Student: The target is a UBC core domain-containing protein: MQLSYIPRNFKLLEELEKGEKGIGDGTCSYGLSNGEDIYMSDWNGTIIGPPGTIHENRIYSLKLYCDENYPNNPPTVHFISRINLPCVNQHTGKVEPSRLSCLSQWKSSNSLEDILVDLRREMANAVNKKLPQPPEGSTF

The starting minibinder is: SLEELRRRYEESRRRLEGAIELYPEQIREVEEVVRESGGLSDEEAAFYARGLAKMIRRIEYMAEKTADLRRRVREAEAQ

The predicted pose of the binder on its target:
Amino acid sequence: MQLSYIPRNFKLLEELEKGEKGIGDGTCSYGLSNGEDIYMSDWNGTIIGPPGTIHENRIYSLKLYCDENYPNNPPTVHFISRINLPCVNQHTGKVEPSRLSCLSQWKSSNSLEDILVDLRREMANAVNKKLPQPPEGSTF
Amino acid sequence: SLEELRRRYEESRRRLEGAIELYPEQIREVEEVVRESGGLSDEEAAFYARGLAKMIRRIEYMAEKTADLRRRVREAEAQ
Repeated sequence: MQLSYIPRNFKLLEELEKGEKGIGDGTCSYGLSNGEDIYMSDWNGTIIGPPGTIHENRIYSLKLYCDENYPNNPPTVHFISRINLPCVNQHTGKVEPSRLSCLSQWKSSNSLEDILVDLRREMANAVNKKLPQPPEGSTF
Repeated sequence: SLEELRRRYEESRRRLEGAIELYPEQIREVEEVVRESGGLSDEEAAFYARGLAKMIRRIEYMAEKTADLRRRVREAEAQ
């Protein structure tokens, strides 16, 4: 079944269930900020920094926001944990859509998982994997 | 405090009412999918049935929480 034809809340409920079971190899996770959010608009995300990078073993917290037109509109994404990546605004923590491929090429079949996986892939990018980072535990 | 408990009850009640009002809208969205596609396969029907069931379980949870908060407010008011 094509996800691009699924009404917003049905898609988000499927994503919620998938997030509860774990995504990727367990290096990313997401869930509702408030389990009673009937519109499922506010989400928390977590990414474990990839091995072999300066991000290794760091835990990054993010916020994702799905508006009423999700998944036609992509989520907006903010890092809470400080991270030095080209796609992340260093003053606000916002992931700039034009600088992350899944957001710049967003399709309604894409998901919250796609965003977290793509961000983790950016951390491992050859240019980024040794990029000096702010102190571990610092936040925007 | 009694004021904090009352506030939690009122918020929980408003969320429950919102969820109950939202549920028929979800039914209408499925009806629109059926109308636009000419029907659902067995797999699609199961997917939407699971989604609706999840929404009902969330409503049931909020109803139980609201009832518990109402009981706790009543008990605190009696003291």

All structures and binding outcomes here are computed rather than measured.

In the binder's second helix, Met62 rests against the target's Ile38. How does M62L change binding?

Tutor: It boosts predicted binding, and this design becomes the parent. Leu62 lies against the target's Glu36, which also gains packing from binder Arg15 and a hydrogen bond from binder Tyr61. The shorter, branched side chain may help its neighbors settle around this target loop.

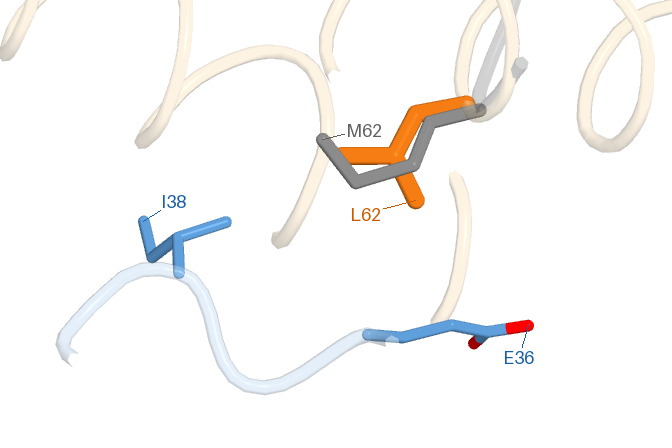
M62L, with the old side chain gray, the new one orange, and target Glu36 and Ile38 blue. Here and below, any dashes link polar atoms that lie close in one sampled model; the text counts only contacts that most of the models share.

Student: Binder Glu44, early in the second helix, touches the target's Leu3. Does E44N impair binding?

Tutor: Yes, predicted binding is severely impaired, and no reliable bound arrangement emerges. Asparagine removes a charge and favors helices less, but that one contact hardly explains so large a loss.

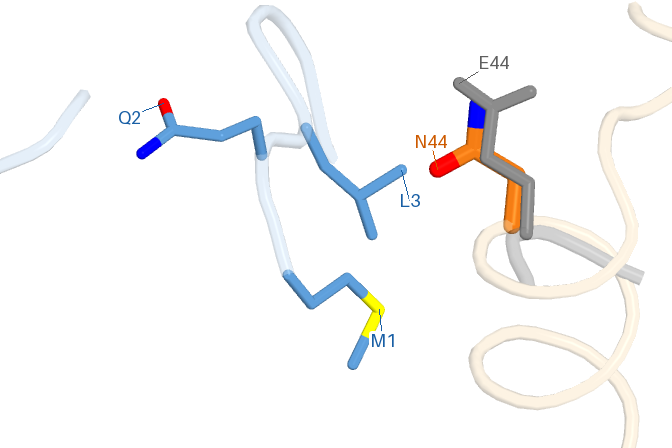
E44N laid onto the parent's pose, beside target Met1, Gln2 and Leu3.

Student: Gly51, in the same binder helix, only grazes the target's Phe10 and Leu13. Would you expect G51M to help engagement?

Tutor: No, it should greatly hinder it. The binder cannot be placed with confidence. Perhaps the interface, as this parent arranges it, does not accommodate the added bulk.

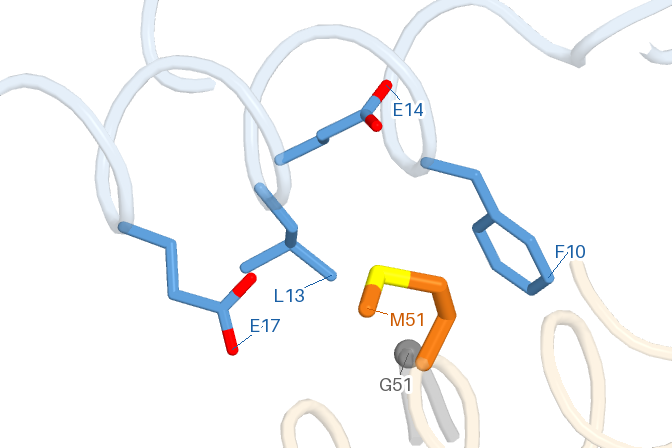
G51M beside target Phe10, Leu13, Glu14 and Glu17.

Student: In the binder's first helix, Arg13 has no lasting target contact, while Leu22 meets the target's Tyr39. Tell me if R13K/L22I compromises binding.

Tutor: Yes, predicted binding is badly compromised, with no dependable pose. Both mutations preserve chemical character, so shape may matter, but this pair cannot separate their effects.

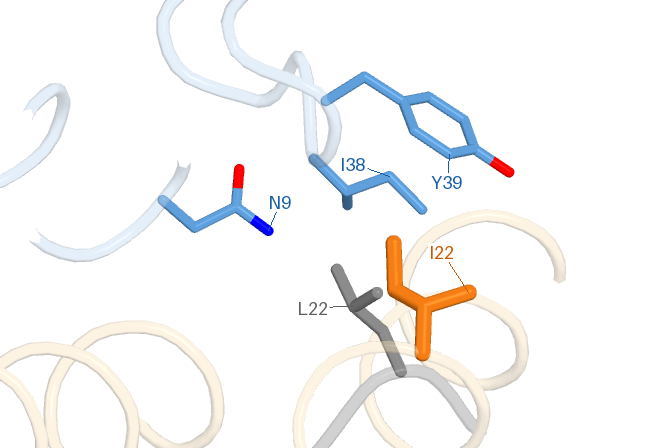
L22I beside target Asn9, Ile38 and Tyr39.

Student: L22I/K54M/M55Q changes Leu22 and two second-helix residues. Binder Lys54 touches target Leu13 and forms salt bridges with Glu14 and Glu17; binder Met55 covers target Asn9, Phe10 and Leu13. Should this design bind worse than the parent?

Tutor: Yes, it is predicted to be far worse. The binder shifts, and its Ala19 loses target Ile38. Ile22 only brushes target Ile38 and Tyr39, Met54 meets target Leu13 and Glu17 without salt bridges, and Gln55 scarcely reaches Leu13. Thinner hydrophobic packing is a plausible cause, though no single mutation can be blamed.

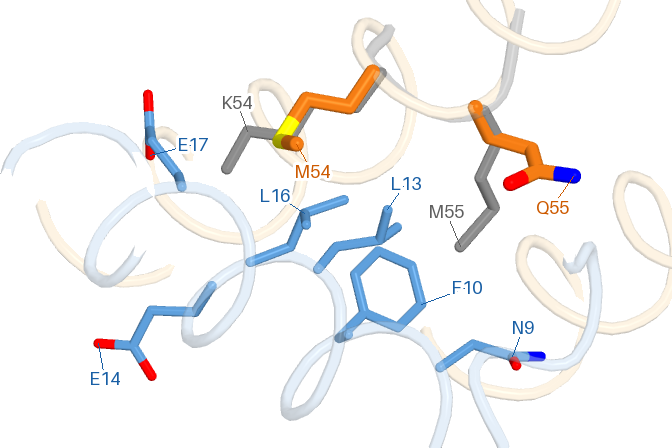
K54M/M55Q beside target Asn9, Phe10, Leu13, Glu14 and Glu17.

Student: G51M/M55Q alters two binder residues facing the target's Phe10 and Leu13, the glycine only loosely. Briefly, how does binding change?

Tutor: Predicted binding erodes sharply, leaving no trustworthy pose. Methionine at 51 apparently cannot stand in for the one removed from 55 here.

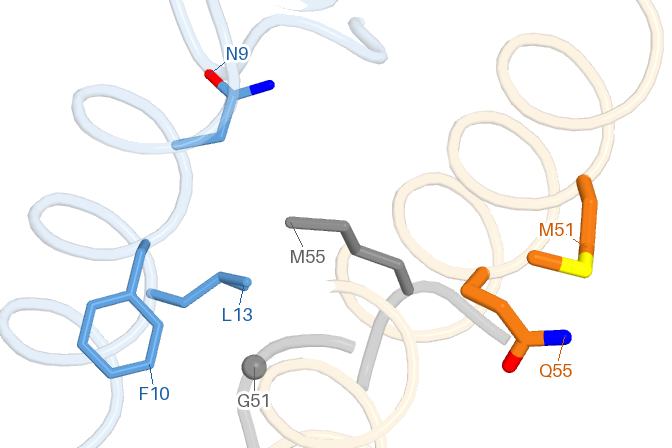
G51M/M55Q beside target Asn9, Phe10 and Leu13.

Student: Binder Gly51 skims target Phe10 and Leu13, Lys54 pairs with target Glu14 and Glu17, and Leu62 touches target Glu36. Does G51L/K54F/L62Y impair binding?

Tutor: Yes, heavily, according to the prediction, and the binder's placement is uncertain. Three bulkier side chains could crowd the interface, and phenylalanine cannot form lysine's salt bridges.

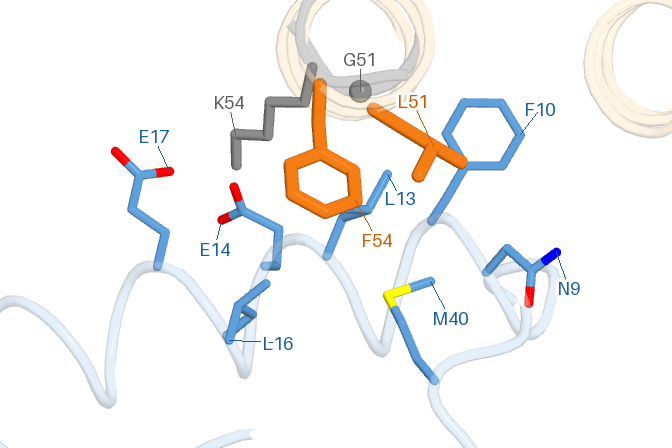
G51L/K54F laid onto the parent's pose, near target Phe10, Leu13, Glu14 and Glu17.

Student: Would you expect M55Q alone to help, given that binder Met55 lies across the target's Asn9, Phe10 and Leu13?

Tutor: No, it should strongly hinder engagement. No convincing complex emerges. Glutamine is similar in length but polar, so it probably removes hydrophobic cover from the target helix that nothing else in this parent replaces.

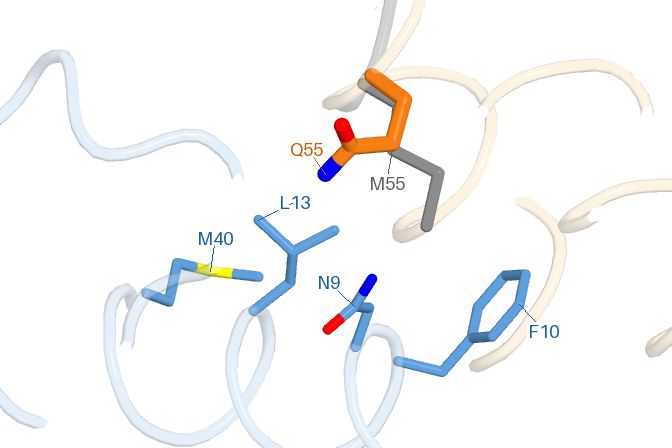
M55Q laid onto the parent's pose, near target Asn9, Phe10, Leu13 and Met40.

Student: Binder Leu22 leans on the target's Tyr39. Tell me if L22I by itself compromises binding.

Tutor: Yes, modelled binding suffers greatly. Ile22 reaches both Ile38 and Tyr39 in the target loop, but binder Val33 loses target Pro7. Branching nearer the backbone may nudge the first helix, trading a local gain for a poorer fit farther along.

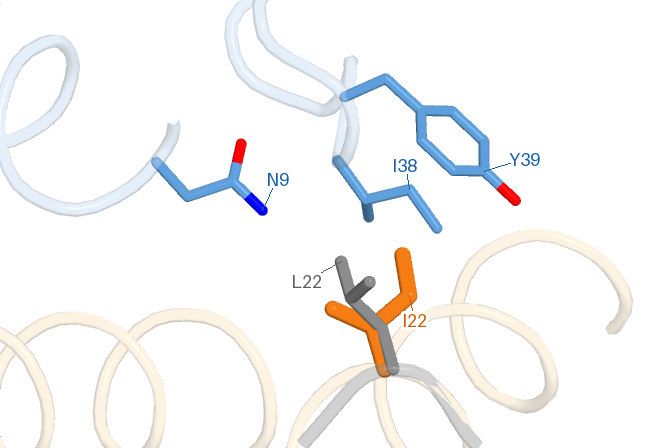
L22I beside target Asn9, Ile38 and Tyr39.

Student: Gln26, in the binder's first helix, touches target Asn9 and Phe10, which binder Met55 also contacts along with Leu13. Should Q26M/M55Q bind worse than the parent?

Tutor: No, it is predicted to bind about the same, so the parent stays. Gln55 hardly reaches target Leu13, but Met26 covers Asn9, Phe10 and Leu13. Binder Glu29 adds packing and a hydrogen bond to target Asn9, and binder Arg15 reaches target Ile38. Since M55Q alone is so damaging, Q26M appears to compensate, probably by supplying hydrophobic cover from the other helix.

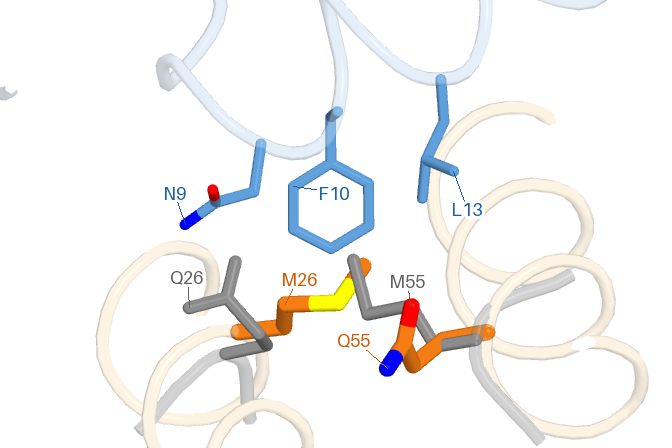
Q26M/M55Q beside target Asn9, Phe10 and Leu13.

Student: Phe47, in the binder's second helix, sits against target Ile6, Phe10 and Glu14, and Met55 against target Asn9, Phe10 and Leu13. What does F47L/M55R do to binding?

Tutor: It erodes predicted binding severely, and no pose is reliable. Shrinking one side chain and charging another probably disrupts the packing around target Phe10, though their shares are unknown.

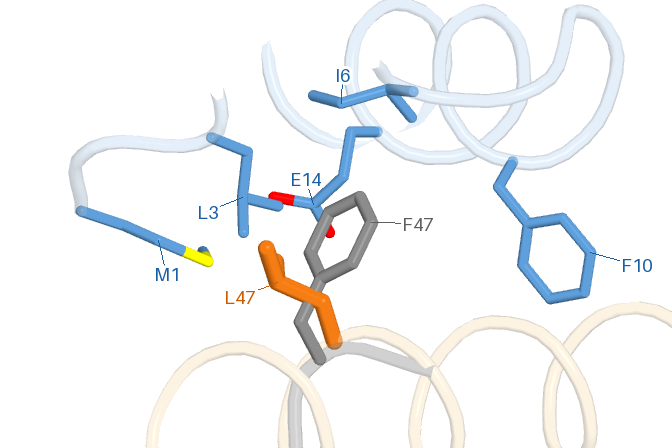
F47L laid onto the parent's pose, near target Leu3, Ile6, Phe10 and Glu14.

Student: Arg15, in the binder's first helix, forms a salt bridge with target Glu36, while Phe47 contacts target Ile6, Phe10 and Glu14. Does R15D/F47A impair binding?

Tutor: Yes, binding is expected to be far weaker. There is no credible pose to inspect, but aspartate could repel Glu36, and alanine cannot fill an aromatic ring's space. Either might suffice.

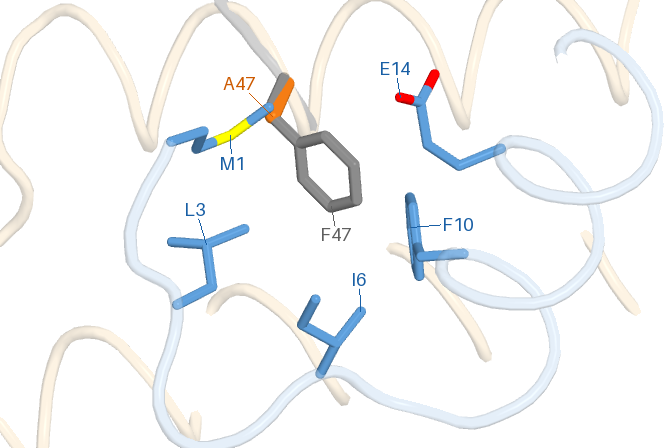
F47A laid onto the parent's pose, near target Leu3, Ile6, Phe10 and Glu14.

Student: Ala19, in the binder's first helix, nestles against the target's Ile38. Would you expect A19I to help?

Tutor: No, it should hinder engagement considerably. Ile19 still meets Ile38, but binder Glu29 and Val33 leave target Pro7 for Tyr5, and binder Arg58 picks up target Leu13. The larger side chain may act as a wedge that changes how the helix lies.

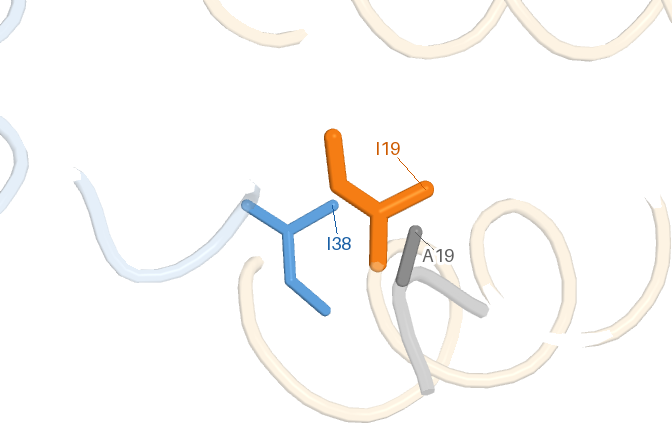
A19I beside target Ile38.

Student: Farther along that helix, binder Glu29 rests on the target's Pro7. Tell me if E29D compromises binding.

Tutor: Yes, predicted binding drops steeply. Asp29 still touches Pro7, although binder Glu44 loses target Leu3. Aspartate is shorter and less suited to helices, but the contacts do not explain the size of the drop.

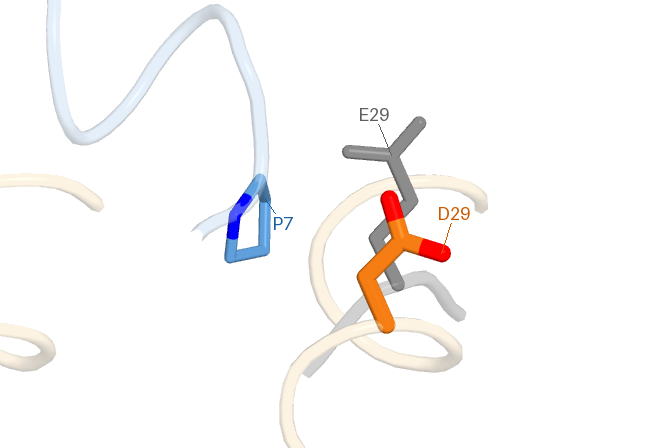
E29D beside target Pro7.

Student: Binder Gln26 touches target Asn9 and Phe10, Val33 touches target Pro7, and Gly51 just skims target Phe10 and Leu13. Should Q26M/V33I/G51M bind worse than the parent?

Tutor: No, it is predicted to bind better, and it becomes the parent. Met26 and Ile33 keep those partners, while Met51 spreads over target Phe10, Leu13 and Glu14. Binder Arg50 gains a salt bridge to target Glu17, and Arg58 reaches target Met40. Meanwhile, binder Met55 gives up Phe10 and Leu13, and Tyr61 loses its hydrogen bond to target Glu36.

G51M alone is harmful, so one or both companions probably allow a repacking in which Met51 takes over from Met55. A mutation's effect can depend on its neighbors.

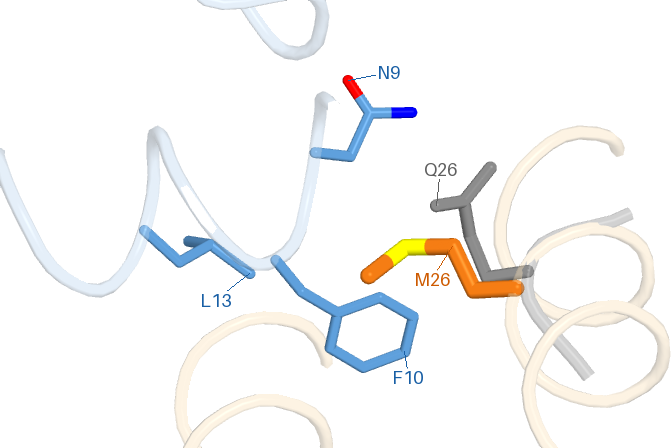
Q26M beside target Asn9, Phe10 and Leu13.

Student: In the binder's second helix, Lys54 now touches target Glu17, and Glu64 has no steady partner. Binder Arg58 hydrogen-bonds to the backbone of target Gly35, Asp37 and Ile38, and lies against Ile38 and Met40. How does K54M/R58M/E64R change binding?

Tutor: It greatly erodes predicted binding. Met54 touches target Leu13 and Glu17, Arg64 remains uninvolved, and Met58 retains only packing against target Ile38. Methionine cannot donate arginine's hydrogen bonds, so losing that hold on the loop is a likely cause, though it is not isolated.

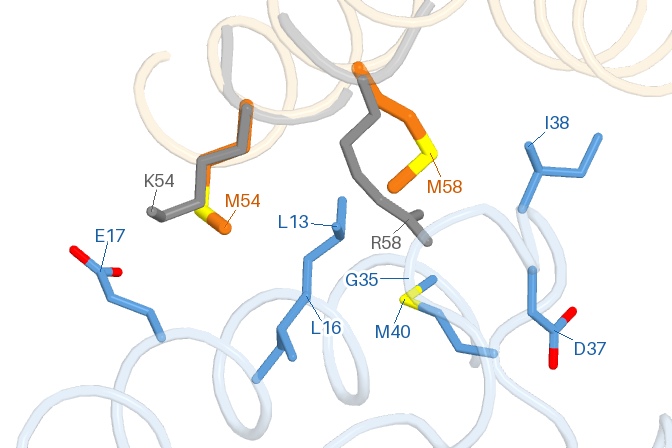
K54M/R58M beside target Leu13, Glu17, Gly35, Asp37, Ile38 and Met40.

Student: Binder Arg15 pairs with target Glu36, Arg58 holds that loop's backbone, and Leu62 touches target Glu36 and Ile38. Does R15E/R58Y/L62S impair binding?

Tutor: Yes, computed binding is much weaker. Glu15 puts a negative charge beside Glu36, while Tyr58 and Ser62 make no lasting contact. Binder Tyr61 also loses Glu36, although Leu22 gains target Asn9. Repulsion and lost contacts probably combine to loosen the grip on this acidic loop.

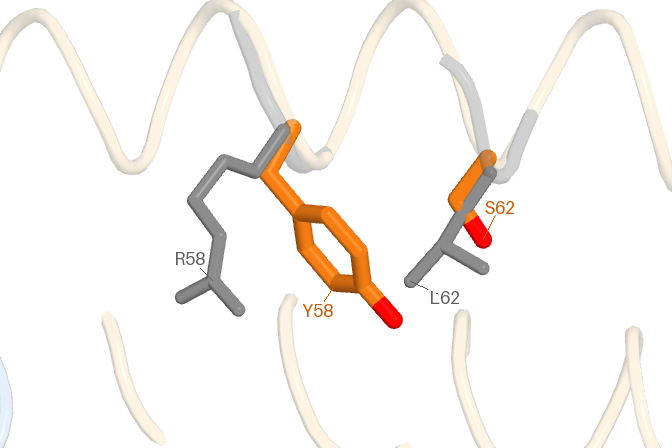
R58Y/L62S, with the parent binder laid onto the new pose.

Student: Binder Arg15 has its salt bridge to target Glu36, Phe47 meets target Ile6, Phe10 and Glu14, and Lys54 touches target Glu17. Would you expect R15H/F47Y/K54H to help?

Tutor: No, it should hinder engagement badly. Each new residue makes hydrogen bonds to the target: His15 to Glu36, Tyr47 to Glu14 and the Phe10 backbone, and His54 to Glu17, while also touching Leu13. Yet position 15 loses its salt bridge and position 47 its packing on Phe10. The new bonds, which compete with water, may not repay those losses.

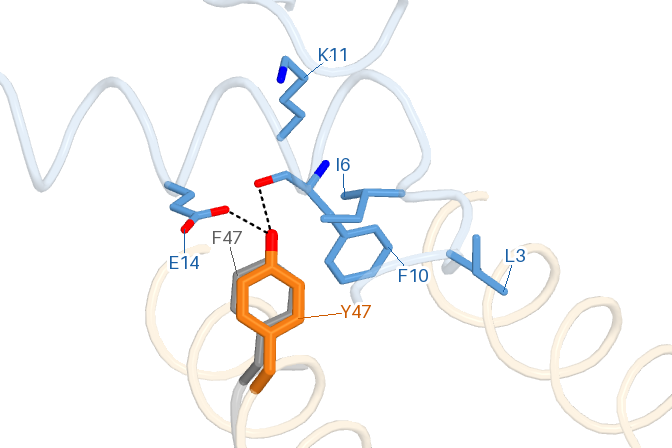
F47Y beside target Ile6, Phe10, Lys11 and Glu14.

Student: In the binder's second helix, Tyr48 touches target Phe10, and Lys54 touches target Glu17. Tell me if Y48F/K54M compromises binding.

Tutor: It doesn't; it strengthens predicted binding, and both mutations are kept. Phe48 contacts target Leu3 as well as Phe10, and Met54 spans target Leu13, Leu16 and Glu17. Shedding a hydroxyl and a charge may suit this largely hydrophobic surface, though neither mutation can take the credit alone.

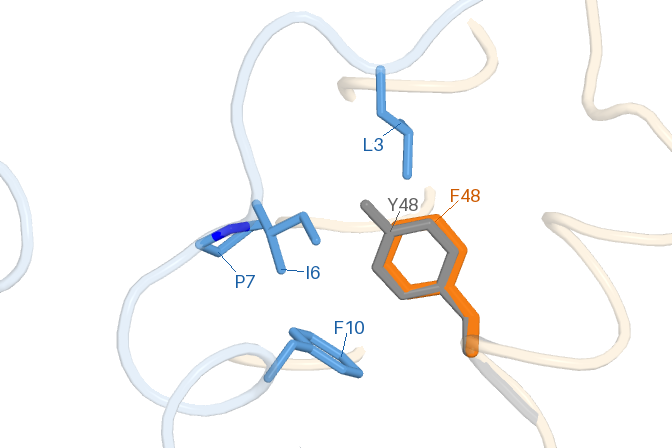
Y48F beside target Leu3, Ile6, Pro7 and Phe10.

Student: Which design is best overall?

Tutor: The one carrying Q26M/V33I/Y48F/G51M/K54M/M62L. It is predicted to bind far better than the start, with a confidently modelled interface.

Its sequence is: SLEELRRRYEESRRRLEGAIELYPEMIREVEEIVRESGGLSDEEAAFFARMLAMMIRRIEYLAEKTADLRRRVREAEAQ

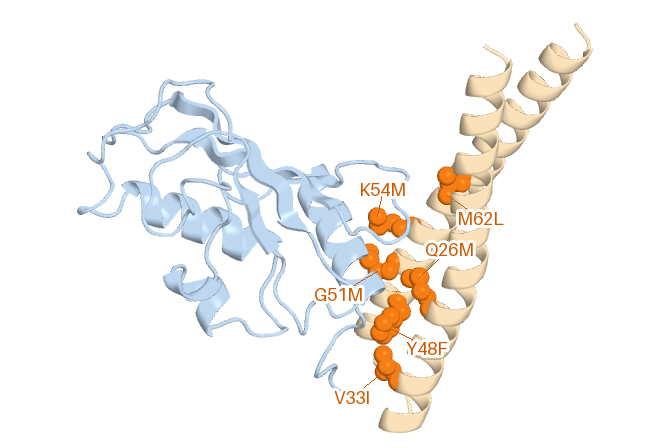
The final complex, with the target pale blue, the binder pale orange, and side chains that differ from the start as orange spheres.

Student: What does this target want from a binder?

Tutor: The predictions favor hydrophobic cover over the target helix around Phe10 and Leu13. The binder supplies it with aromatic Phe47 and Phe48, flexible Met26, Met51 and Met54, and aliphatic Val30 and Leu52. At the edges, binder Glu29 and Ile33 meet target Pro7, Glu44 meets target Leu3, and Arg50 pairs with target Glu17.

At the target's acidic loop, they favor positive charges and hydrogen-bond donors: binder Arg15 and Lys65 for Glu36, and Arg58 for the backbone of Gly35 and Asp37. Binder Ala19, Leu22, Met55, Tyr61 and Leu62 complete the packing around target Glu36, Ile38 and Tyr39.

They disfavor isoleucine at binder positions 19 and 22 and the shorter replacements tried at 29 and 44. Designs replacing Arg15, Phe47 or Arg58 also fare poorly, though always with other mutations present. Finally, they favor choosing positions 26, 33, 51 and 55 together: avoid a polar residue at 55 without replacement hydrophobic cover, and bulk at 51 without supporting changes in the first helix.